# Mutating a nanobody against RelE

The target is the mRNA interferase RelE from Chlamydiota.

Target sequence: MTKKYKIEFNKKCLKDLKKIPPVFRNQIQEKVGQLAGNPRLEGFKKLQGSKKIPLYRVRCGDYRIVYVVNDDVLLILILEIGHRSTIYRNF

Starting nanobody, numbered sequentially along the chain: QVQLVESGGGLVQAGGSLRLSCAASGFIKDIDAMGWYRQAPGKEREFVAAIEWDDGYTYYADSVKGRFTISRDNAKNTVYLQMNSLKPEDTAVYYCAVKQYVLSGGTVYKVYWGQGTQVTVSS

All structures and binding effects described here are computed, not measured.

## Round 1: Tyr59Met + Val102Thr

The binder's Tyr59, in CDR2, hydrogen-bonds to target Arg84 and rests against target Ser85 and Tyr88. Val102, in CDR3, only grazes target Gly49 and Leu55.

The pair scores level with the starting design and is dropped. Methionine keeps the packing without the hydrogen bond, and threonine stays peripheral. The lost bond may be dispensable, or offset by a new one from binder Glu52 to target Tyr88.

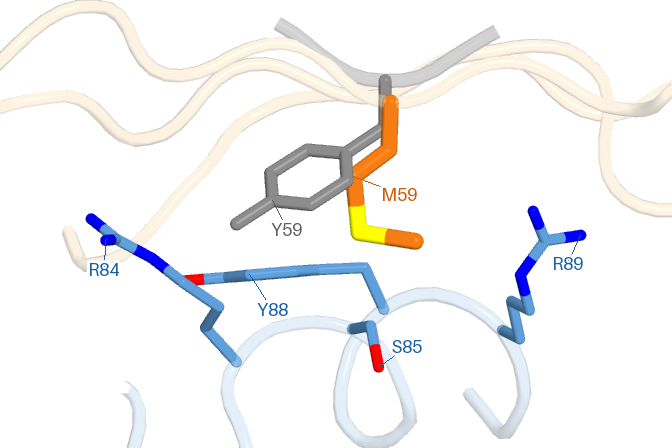
Tyr59Met beside target Arg84, Ser85, Tyr88 and Arg89, with the old side chain gray, the new one orange and target residues blue. Each close-up shows one of several predicted models, with close polar atoms joined by dashes; only those that persist from model to model count as bonds in the text.

## Round 2: Ala33Ile + Lys99Leu

Ala33 in CDR1 lies against target Tyr88. Lys99 in CDR3 touches target Ile87 and Phe91 and hydrogen-bonds to the Ile87 backbone.

Predicted affinity falls. Ile33 still meets Tyr88, but Leu99, lacking an amino group, retains only Phe91. Binder Asp30 and Asp32 also lose contacts, so the bulkier residue 33 may be displacing CDR1. Either mutation could be responsible.

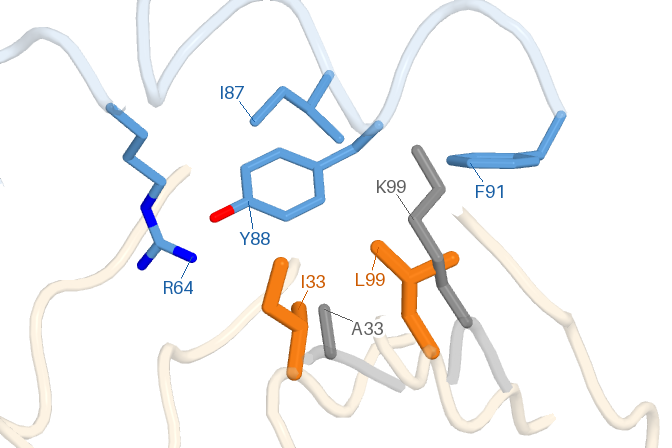
Lys99Leu and Ala33Ile near target Arg64, Ile87, Tyr88 and Phe91.

## Round 3: Lys99Val + Val111Thr

Lys99 reaches the backbone of target Ile87, and both it and Val111, later in CDR3, touch target Phe91.

This variant scores far below the starting design, and no reliable complex emerges. Valine cannot supply lysine's reach or hydrogen bond, which would fit round 2, though the threonine may contribute too.

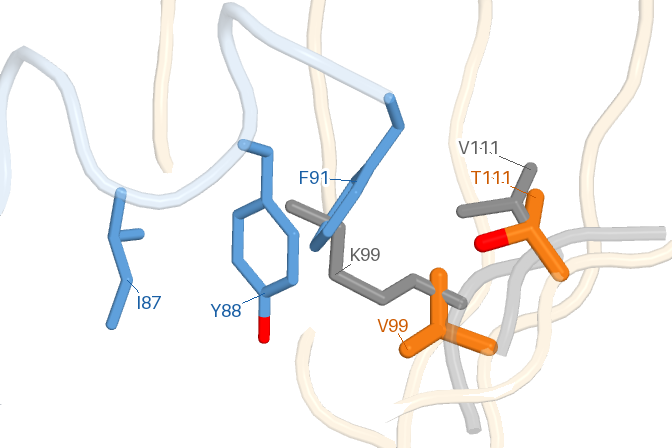
Lys99Val and Val111Thr with target Ile87, Tyr88 and Phe91.

## Round 4: Ala50Phe + Tyr57Glu

In CDR2, Ala50 contacts target Tyr88, while Tyr57 leans on target Arg84.

Predicted affinity hardly moves, so neither mutation is kept. Phe50 maintains the Tyr88 contact and Glu57 forms a salt bridge with Arg84. However, binder Lys99 and Tyr101 each lose a hydrogen bond, and binder Asp32 sits near the similarly charged target Glu80. Gains and losses plausibly cancel.

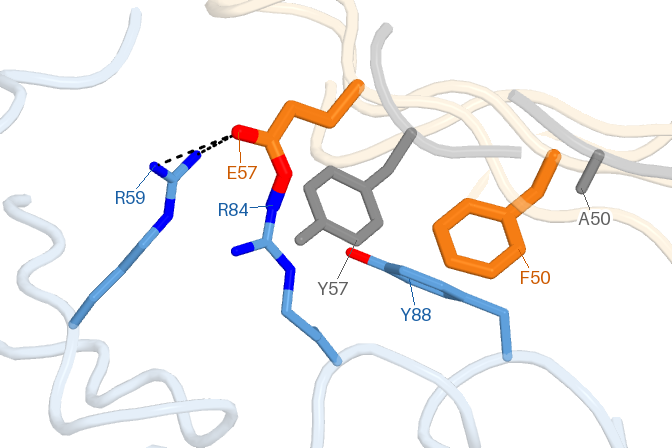
Ala50Phe and Tyr57Glu near target Arg59, Arg84 and Tyr88.

## Round 5: Ala33Pro + Tyr109Ile

Ala33 sits against target Tyr88. Tyr109 in CDR3 both contacts and hydrogen-bonds to target Glu80.

The result is predicted to bind much more weakly, with no dependable binding geometry. Proline restricts the backbone, and isoleucine offers a carboxylate no hydrogen bond. Either might undo the fit.

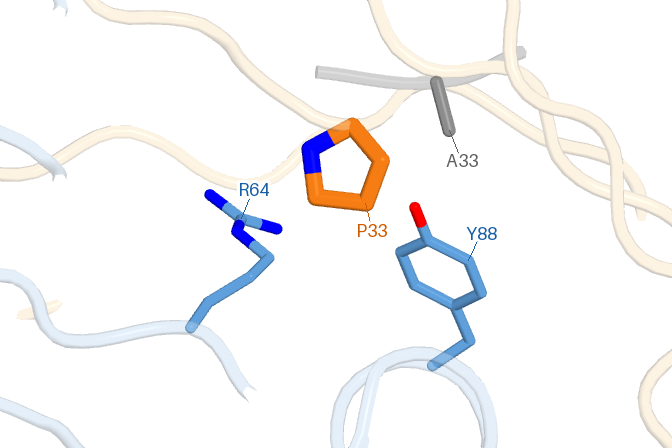
Ala33Pro with target Arg64 and Tyr88.

## Round 6: Asp32Asn + Val111Leu

CDR1's Asp32 forms a salt bridge with target Arg64, and Val111 touches target Phe91.

The variant ties with the starting design and is set aside. Neutral Asn32 gives up the bridge, while Leu111 keeps the Phe91 contact. Binder Asp55 now pairs with target Arg59 and Arg64, suggesting that neighboring acids can cover for one another on this basic surface.

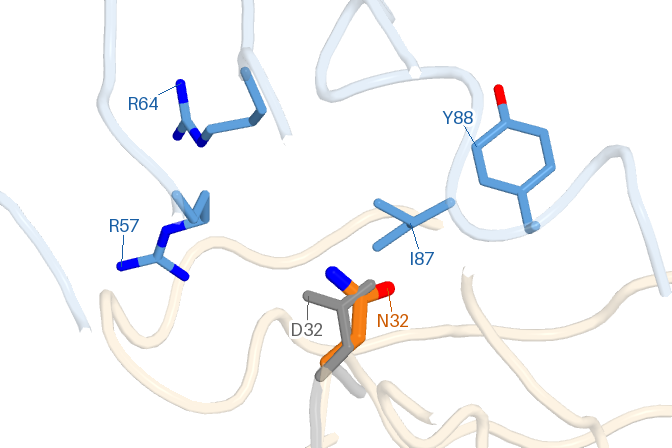
Asp32Asn among target Arg57, Arg64, Ile87 and Tyr88.

## Round 7: Tyr57Met + Val98Leu

Tyr57 lies along target Arg84, whereas Val98 in CDR3 only brushes target Phe91.

Predicted binding is essentially unchanged, and the starting design stays. Met57 makes slight contact with Arg84, and Leu98 has no consistent partner. The aromatic ring at binder position 57 seems to contribute little.

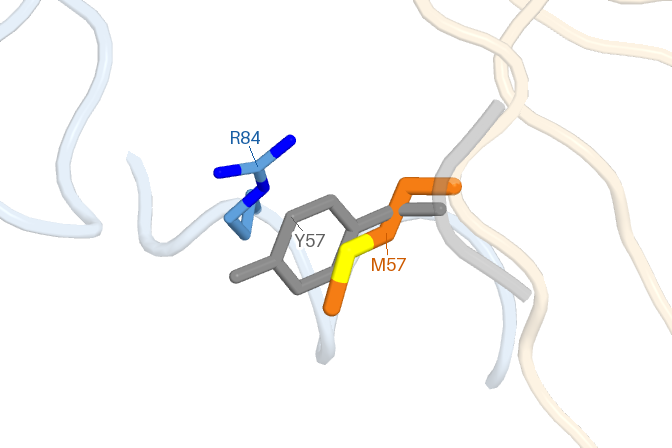
Tyr57Met beside target Arg84.

## Round 8: Asp55Glu + Val111Ser

Asp55 in CDR2 makes a salt bridge with target Arg84. Val111 rests on target Phe91.

This pair scores above the starting design, and both mutations carry forward in the best design so far. Glu55 bridges target Arg59 as well as Arg84, probably because the extra methylene extends its reach. Ser111 still touches Phe91. The added bridge is an attractive explanation, but the two mutations are not tested separately.

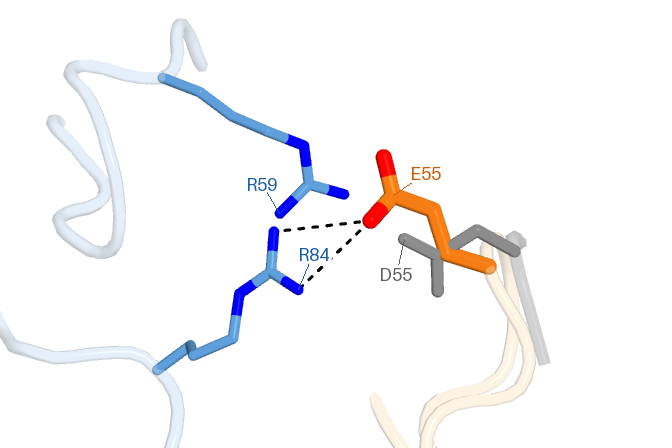
Asp55Glu with target Arg59 and Arg84.

## Round 9: Lys29Val + Gly35Glu

Both positions are in CDR1. Lys29 contacts target Gln48, and Gly35 is just within reach of target Phe91.

Predicted affinity falls sharply against the best design so far, and the complex cannot be modelled convincingly. A charged side chain replacing glycine may crowd the space around Phe91, though a cost from losing the lysine cannot be excluded.

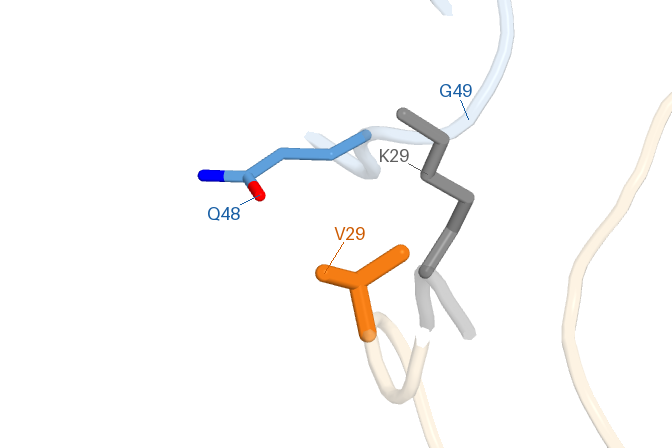
Lys29Val near target Gln48 and Gly49.

## Round 10: Val102Lys + Val108Ile

Val102 skims target Gly49. Val108, also in CDR3, sits on a largely hydrophobic patch of target strands formed by Leu55, Val66, Leu79 and Glu80.

The variant is predicted to bind more tightly and becomes the best design so far, with both mutations retained. Ile108 meets the same residues and may fill the patch better, while Lys102 remains at the edge. Binder Tyr101 adds contact with target Leu55, and binder Leu103 regains a backbone hydrogen bond with Gly49. CDR3 may be better seated overall, despite binder Lys99 now lying near the positive target Arg64.

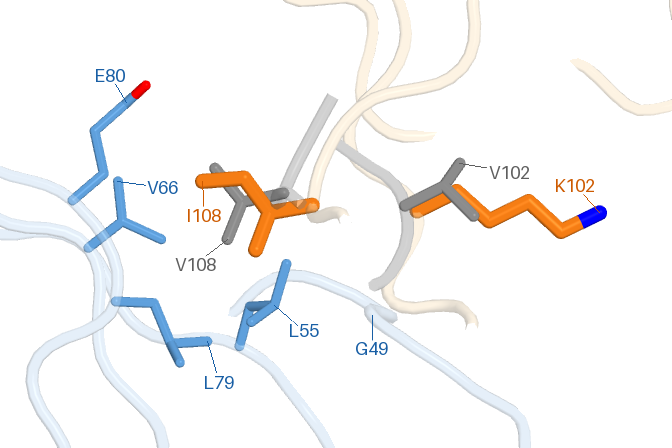
Val108Ile and Val102Lys with target Gly49, Leu55, Val66, Leu79 and Glu80.

## Round 11: Glu52Ser + Tyr109Gly

CDR2's Glu52 bridges target Arg59 and Arg84 and hydrogen-bonds to target Tyr88. Tyr109 now hydrogen-bonds to both target Arg64 and Glu80.

Together these score far below the best design so far. Ser52 merely touches Tyr88, Gly109 has no stable contact, and binder Glu55 loses its bridge to Arg84. Stripping polar anchors from both loops is the likely cause.

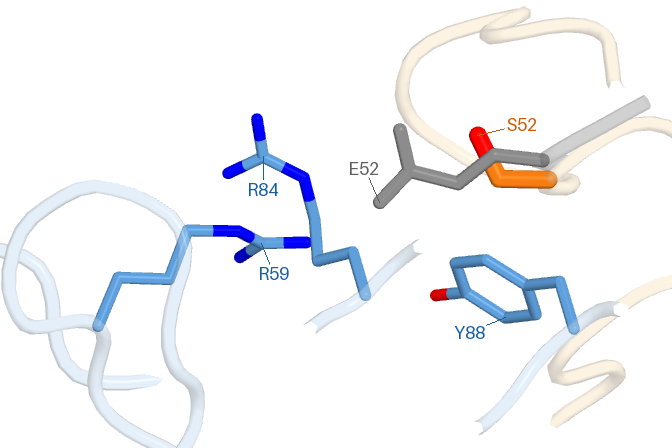
Glu52Ser near target Arg59, Arg84 and Tyr88.

## Round 12: Tyr57Gln + Tyr101Leu

Tyr57 contacts target Arg84. Tyr101 in CDR3 lies on target Leu47 and Leu55 and hydrogen-bonds to target Arg57 and Arg64.

Weaker binding is predicted. Gln57 preserves the Arg84 contact, but Leu101 keeps only Leu47, and binder Leu103 loses its hold on target Gly49. Since position 57 tolerates earlier substitutions, suspicion falls on losing Tyr101's ring and hydroxyl.

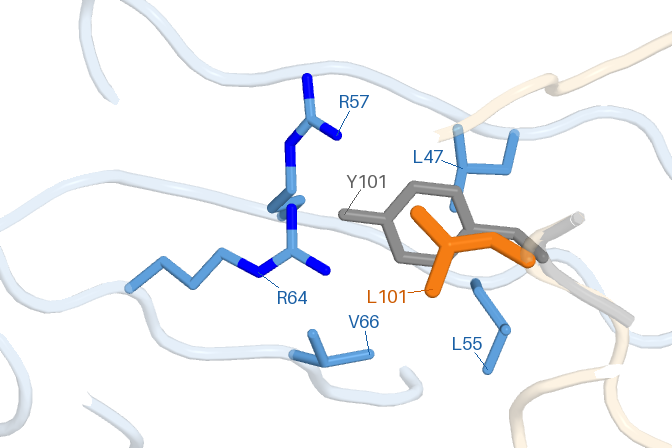
Tyr101Leu among target Leu47, Leu55, Arg57, Arg64 and Val66.

## Round 13: Glu55Pro + Tyr57His

Glu55 pairs with target Arg59 and Arg84, and Tyr57 flanks the latter.

Predicted affinity drops. His57 still lies against Arg84, but Pro55 forms no salt bridges and scarcely reaches Arg59. A new backbone hydrogen bond from binder Asp54 to Arg59 apparently cannot make up for the missing charge.

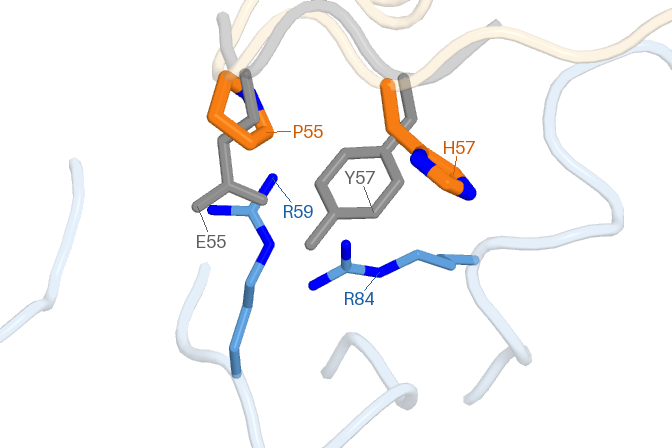
Glu55Pro and Tyr57His with target Arg59 and Arg84.

## Round 14: Gly35Arg + Glu52Leu

Gly35 lies at the fringe of target Phe91, while Glu52 engages target Arg59, Arg84 and Tyr88.

The variant lands far below the best design so far, without a credible docked structure. Leucine cannot pair with arginines, and a long side chain at position 35 may not fit. Both ideas agree with rounds 9 and 11, but neither is isolated.

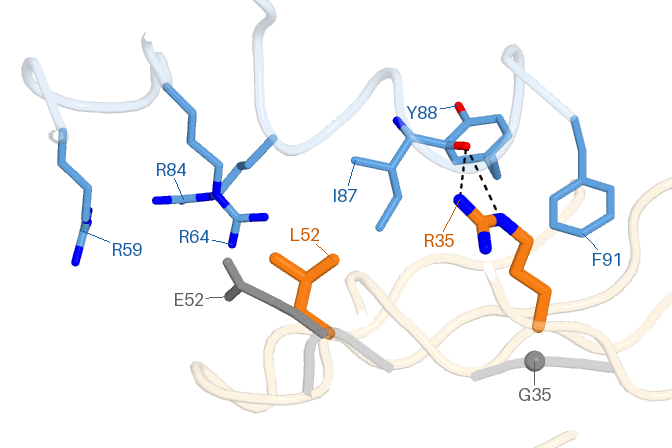
Glu52Leu and Gly35Arg near target Arg59, Arg64, Arg84, Ile87, Tyr88 and Phe91.

## Round 15: Tyr57Thr + Tyr109Asp

Tyr57 rests on target Arg84, and Tyr109 links target Arg64 and Glu80 through hydrogen bonds.

This design is predicted to bind more weakly. Thr57 makes only glancing contact. Asp109 gains a salt bridge with Arg64 but puts negative charge next to Glu80. A neutral hydroxyl, able to donate and accept hydrogen bonds, probably suits this mixed-charge spot better.

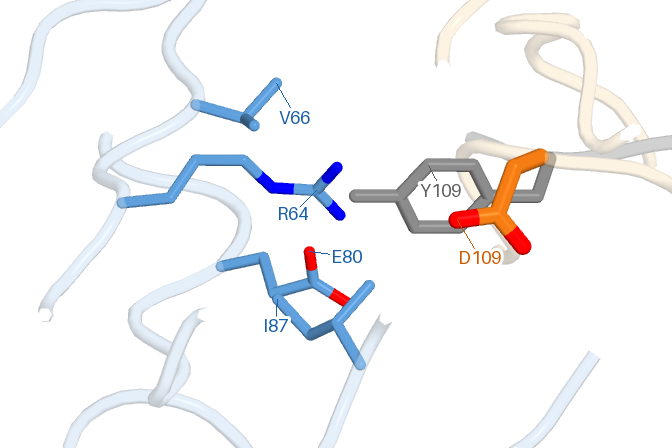
Tyr109Asp with target Arg64, Val66, Glu80 and Ile87.

## Round 16: Ile108Met + Ser111Ile

Ile108 covers target Leu55, Val66, Leu79 and Glu80. Ser111 by now only grazes target Phe91.

There is a large fall in predicted affinity. Met108 loses Leu55, while Ile111 makes fuller contact with Phe91. Flexible methionine may fit the patch less well than a branched residue, but these modest contact changes do not explain so large a loss.

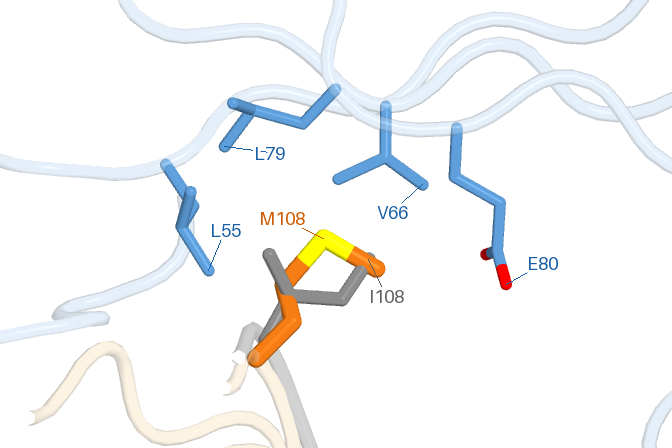
Ile108Met against target Leu55, Val66, Leu79 and Glu80.

## Round 17: Glu52Asp + Asp54Ala

Glu52 forms salt bridges with target Arg59 and Arg84, and its CDR2 neighbor Asp54 does so with target Lys45 and Arg57.

The combination scores far below the best design so far. Asp52 keeps its hydrogen bond to target Tyr88, but all the bridges from both positions disappear. Aspartate seems too short at 52, and alanine has no charge to offer at 54.

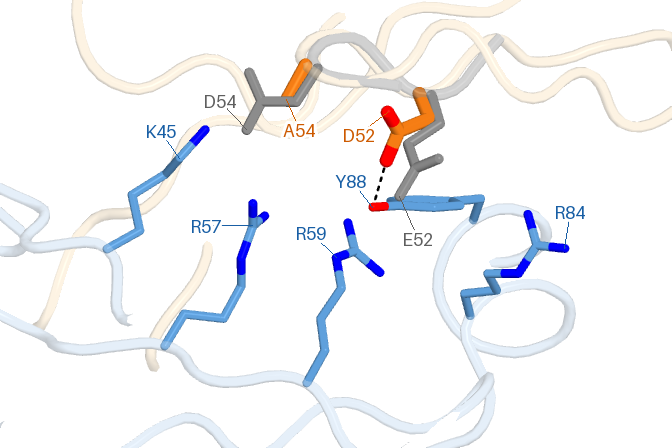
Glu52Asp and Asp54Ala with target Lys45, Arg57, Arg59, Arg84 and Tyr88.

## Round 18: Asp30Ser + Asp54Pro

Asp30 in CDR1 touches target Leu47 and hydrogen-bonds to the backbone of target Gln48. Asp54 pairs with target Lys45 and Arg57.

Much weaker binding is predicted, and no trustworthy complex results. Losing the acid at 54 is a plausible cause, as in round 17, though proline may also distort the loop and the serine's share is unknown.

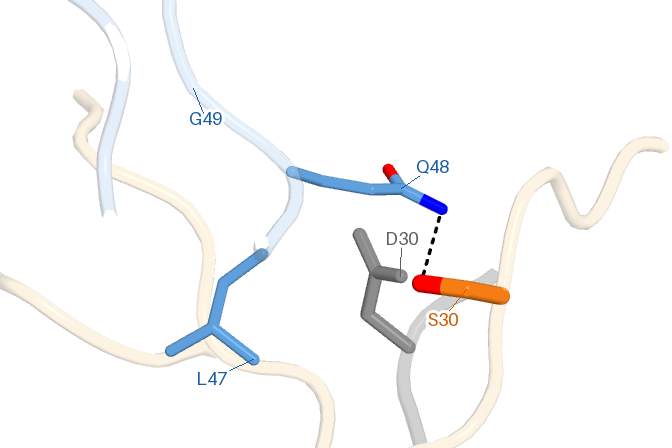
Asp30Ser near target Leu47, Gln48 and Gly49.

## Round 19: Asp30His + Lys102Arg

Asp30 contacts target Leu47 and the Gln48 backbone, while Lys102 lightly brushes target Gly49.

Predicted affinity falls. His30 preserves the aspartate's contacts and Arg102 stays peripheral, but binder Leu103 loses its packing and backbone hydrogen bond with Gly49. A small shift of CDR3 may be responsible, with no clear sign of which mutation drives it.

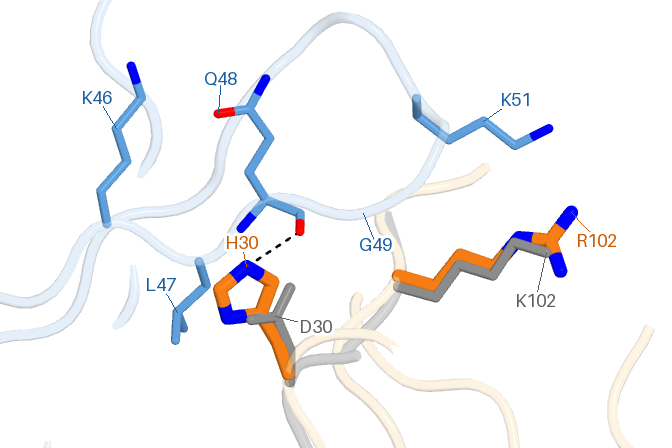
Asp30His and Lys102Arg with target Lys46, Leu47, Gln48, Gly49 and Lys51.

## The final design

The overall best comes from round 10 and carries Asp55Glu + Val102Lys + Val108Ile + Val111Ser. It scores far above the starting design, although confidence in its modelled interface is only moderate.

Final sequence: QVQLVESGGGLVQAGGSLRLSCAASGFIKDIDAMGWYRQAPGKEREFVAAIEWDEGYTYYADSVKGRFTISRDNAKNTVYLQMNSLKPEDTAVYYCAVKQYKLSGGTIYKSYWGQGTQVTVSS

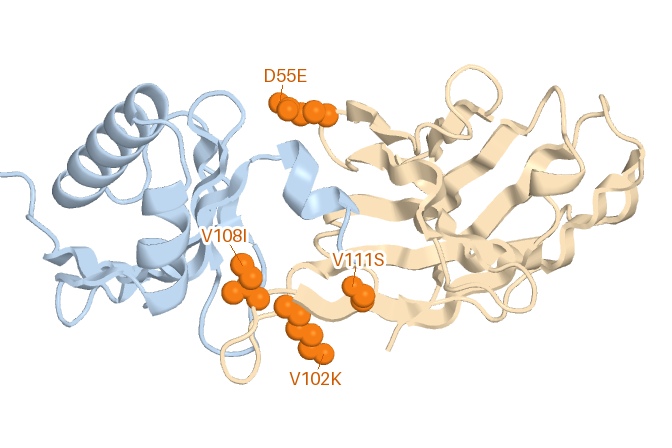
The final complex, with the target pale blue, the binder pale orange and side chains that differ from the start as orange spheres.

## What this target wants

Because every mutation comes paired with another, preferences at single positions remain inferences.

The predictions favor an acidic CDR2 facing the target's basic residues. That means glutamates at binder positions 52 and 55, long enough to reach target Arg59 and Arg84, and aspartate at 54 for target Lys45 and Arg57.

In CDR3, they favor a branched hydrophobic residue at 108, with isoleucine in the best design, on target Leu55, Val66 and Leu79. Tyrosines at binder positions 101 and 109 combine packing with hydrogen bonds around target Arg57, Arg64 and Glu80. Binder Lys99 reaches the backbone of target Ile87, and binder Leu103 pairs with the backbone of target Gly49.

Near target Tyr88 and Phe91, small residues at binder positions 33 and 35 look safest, while 32, 50, 57 and 59 appear more forgiving. The predictions argue against removing the CDR2 acids, introducing proline at the interface, placing an acid beside target Glu80, or trading hydrogen-bonding anchors for purely hydrophobic side chains.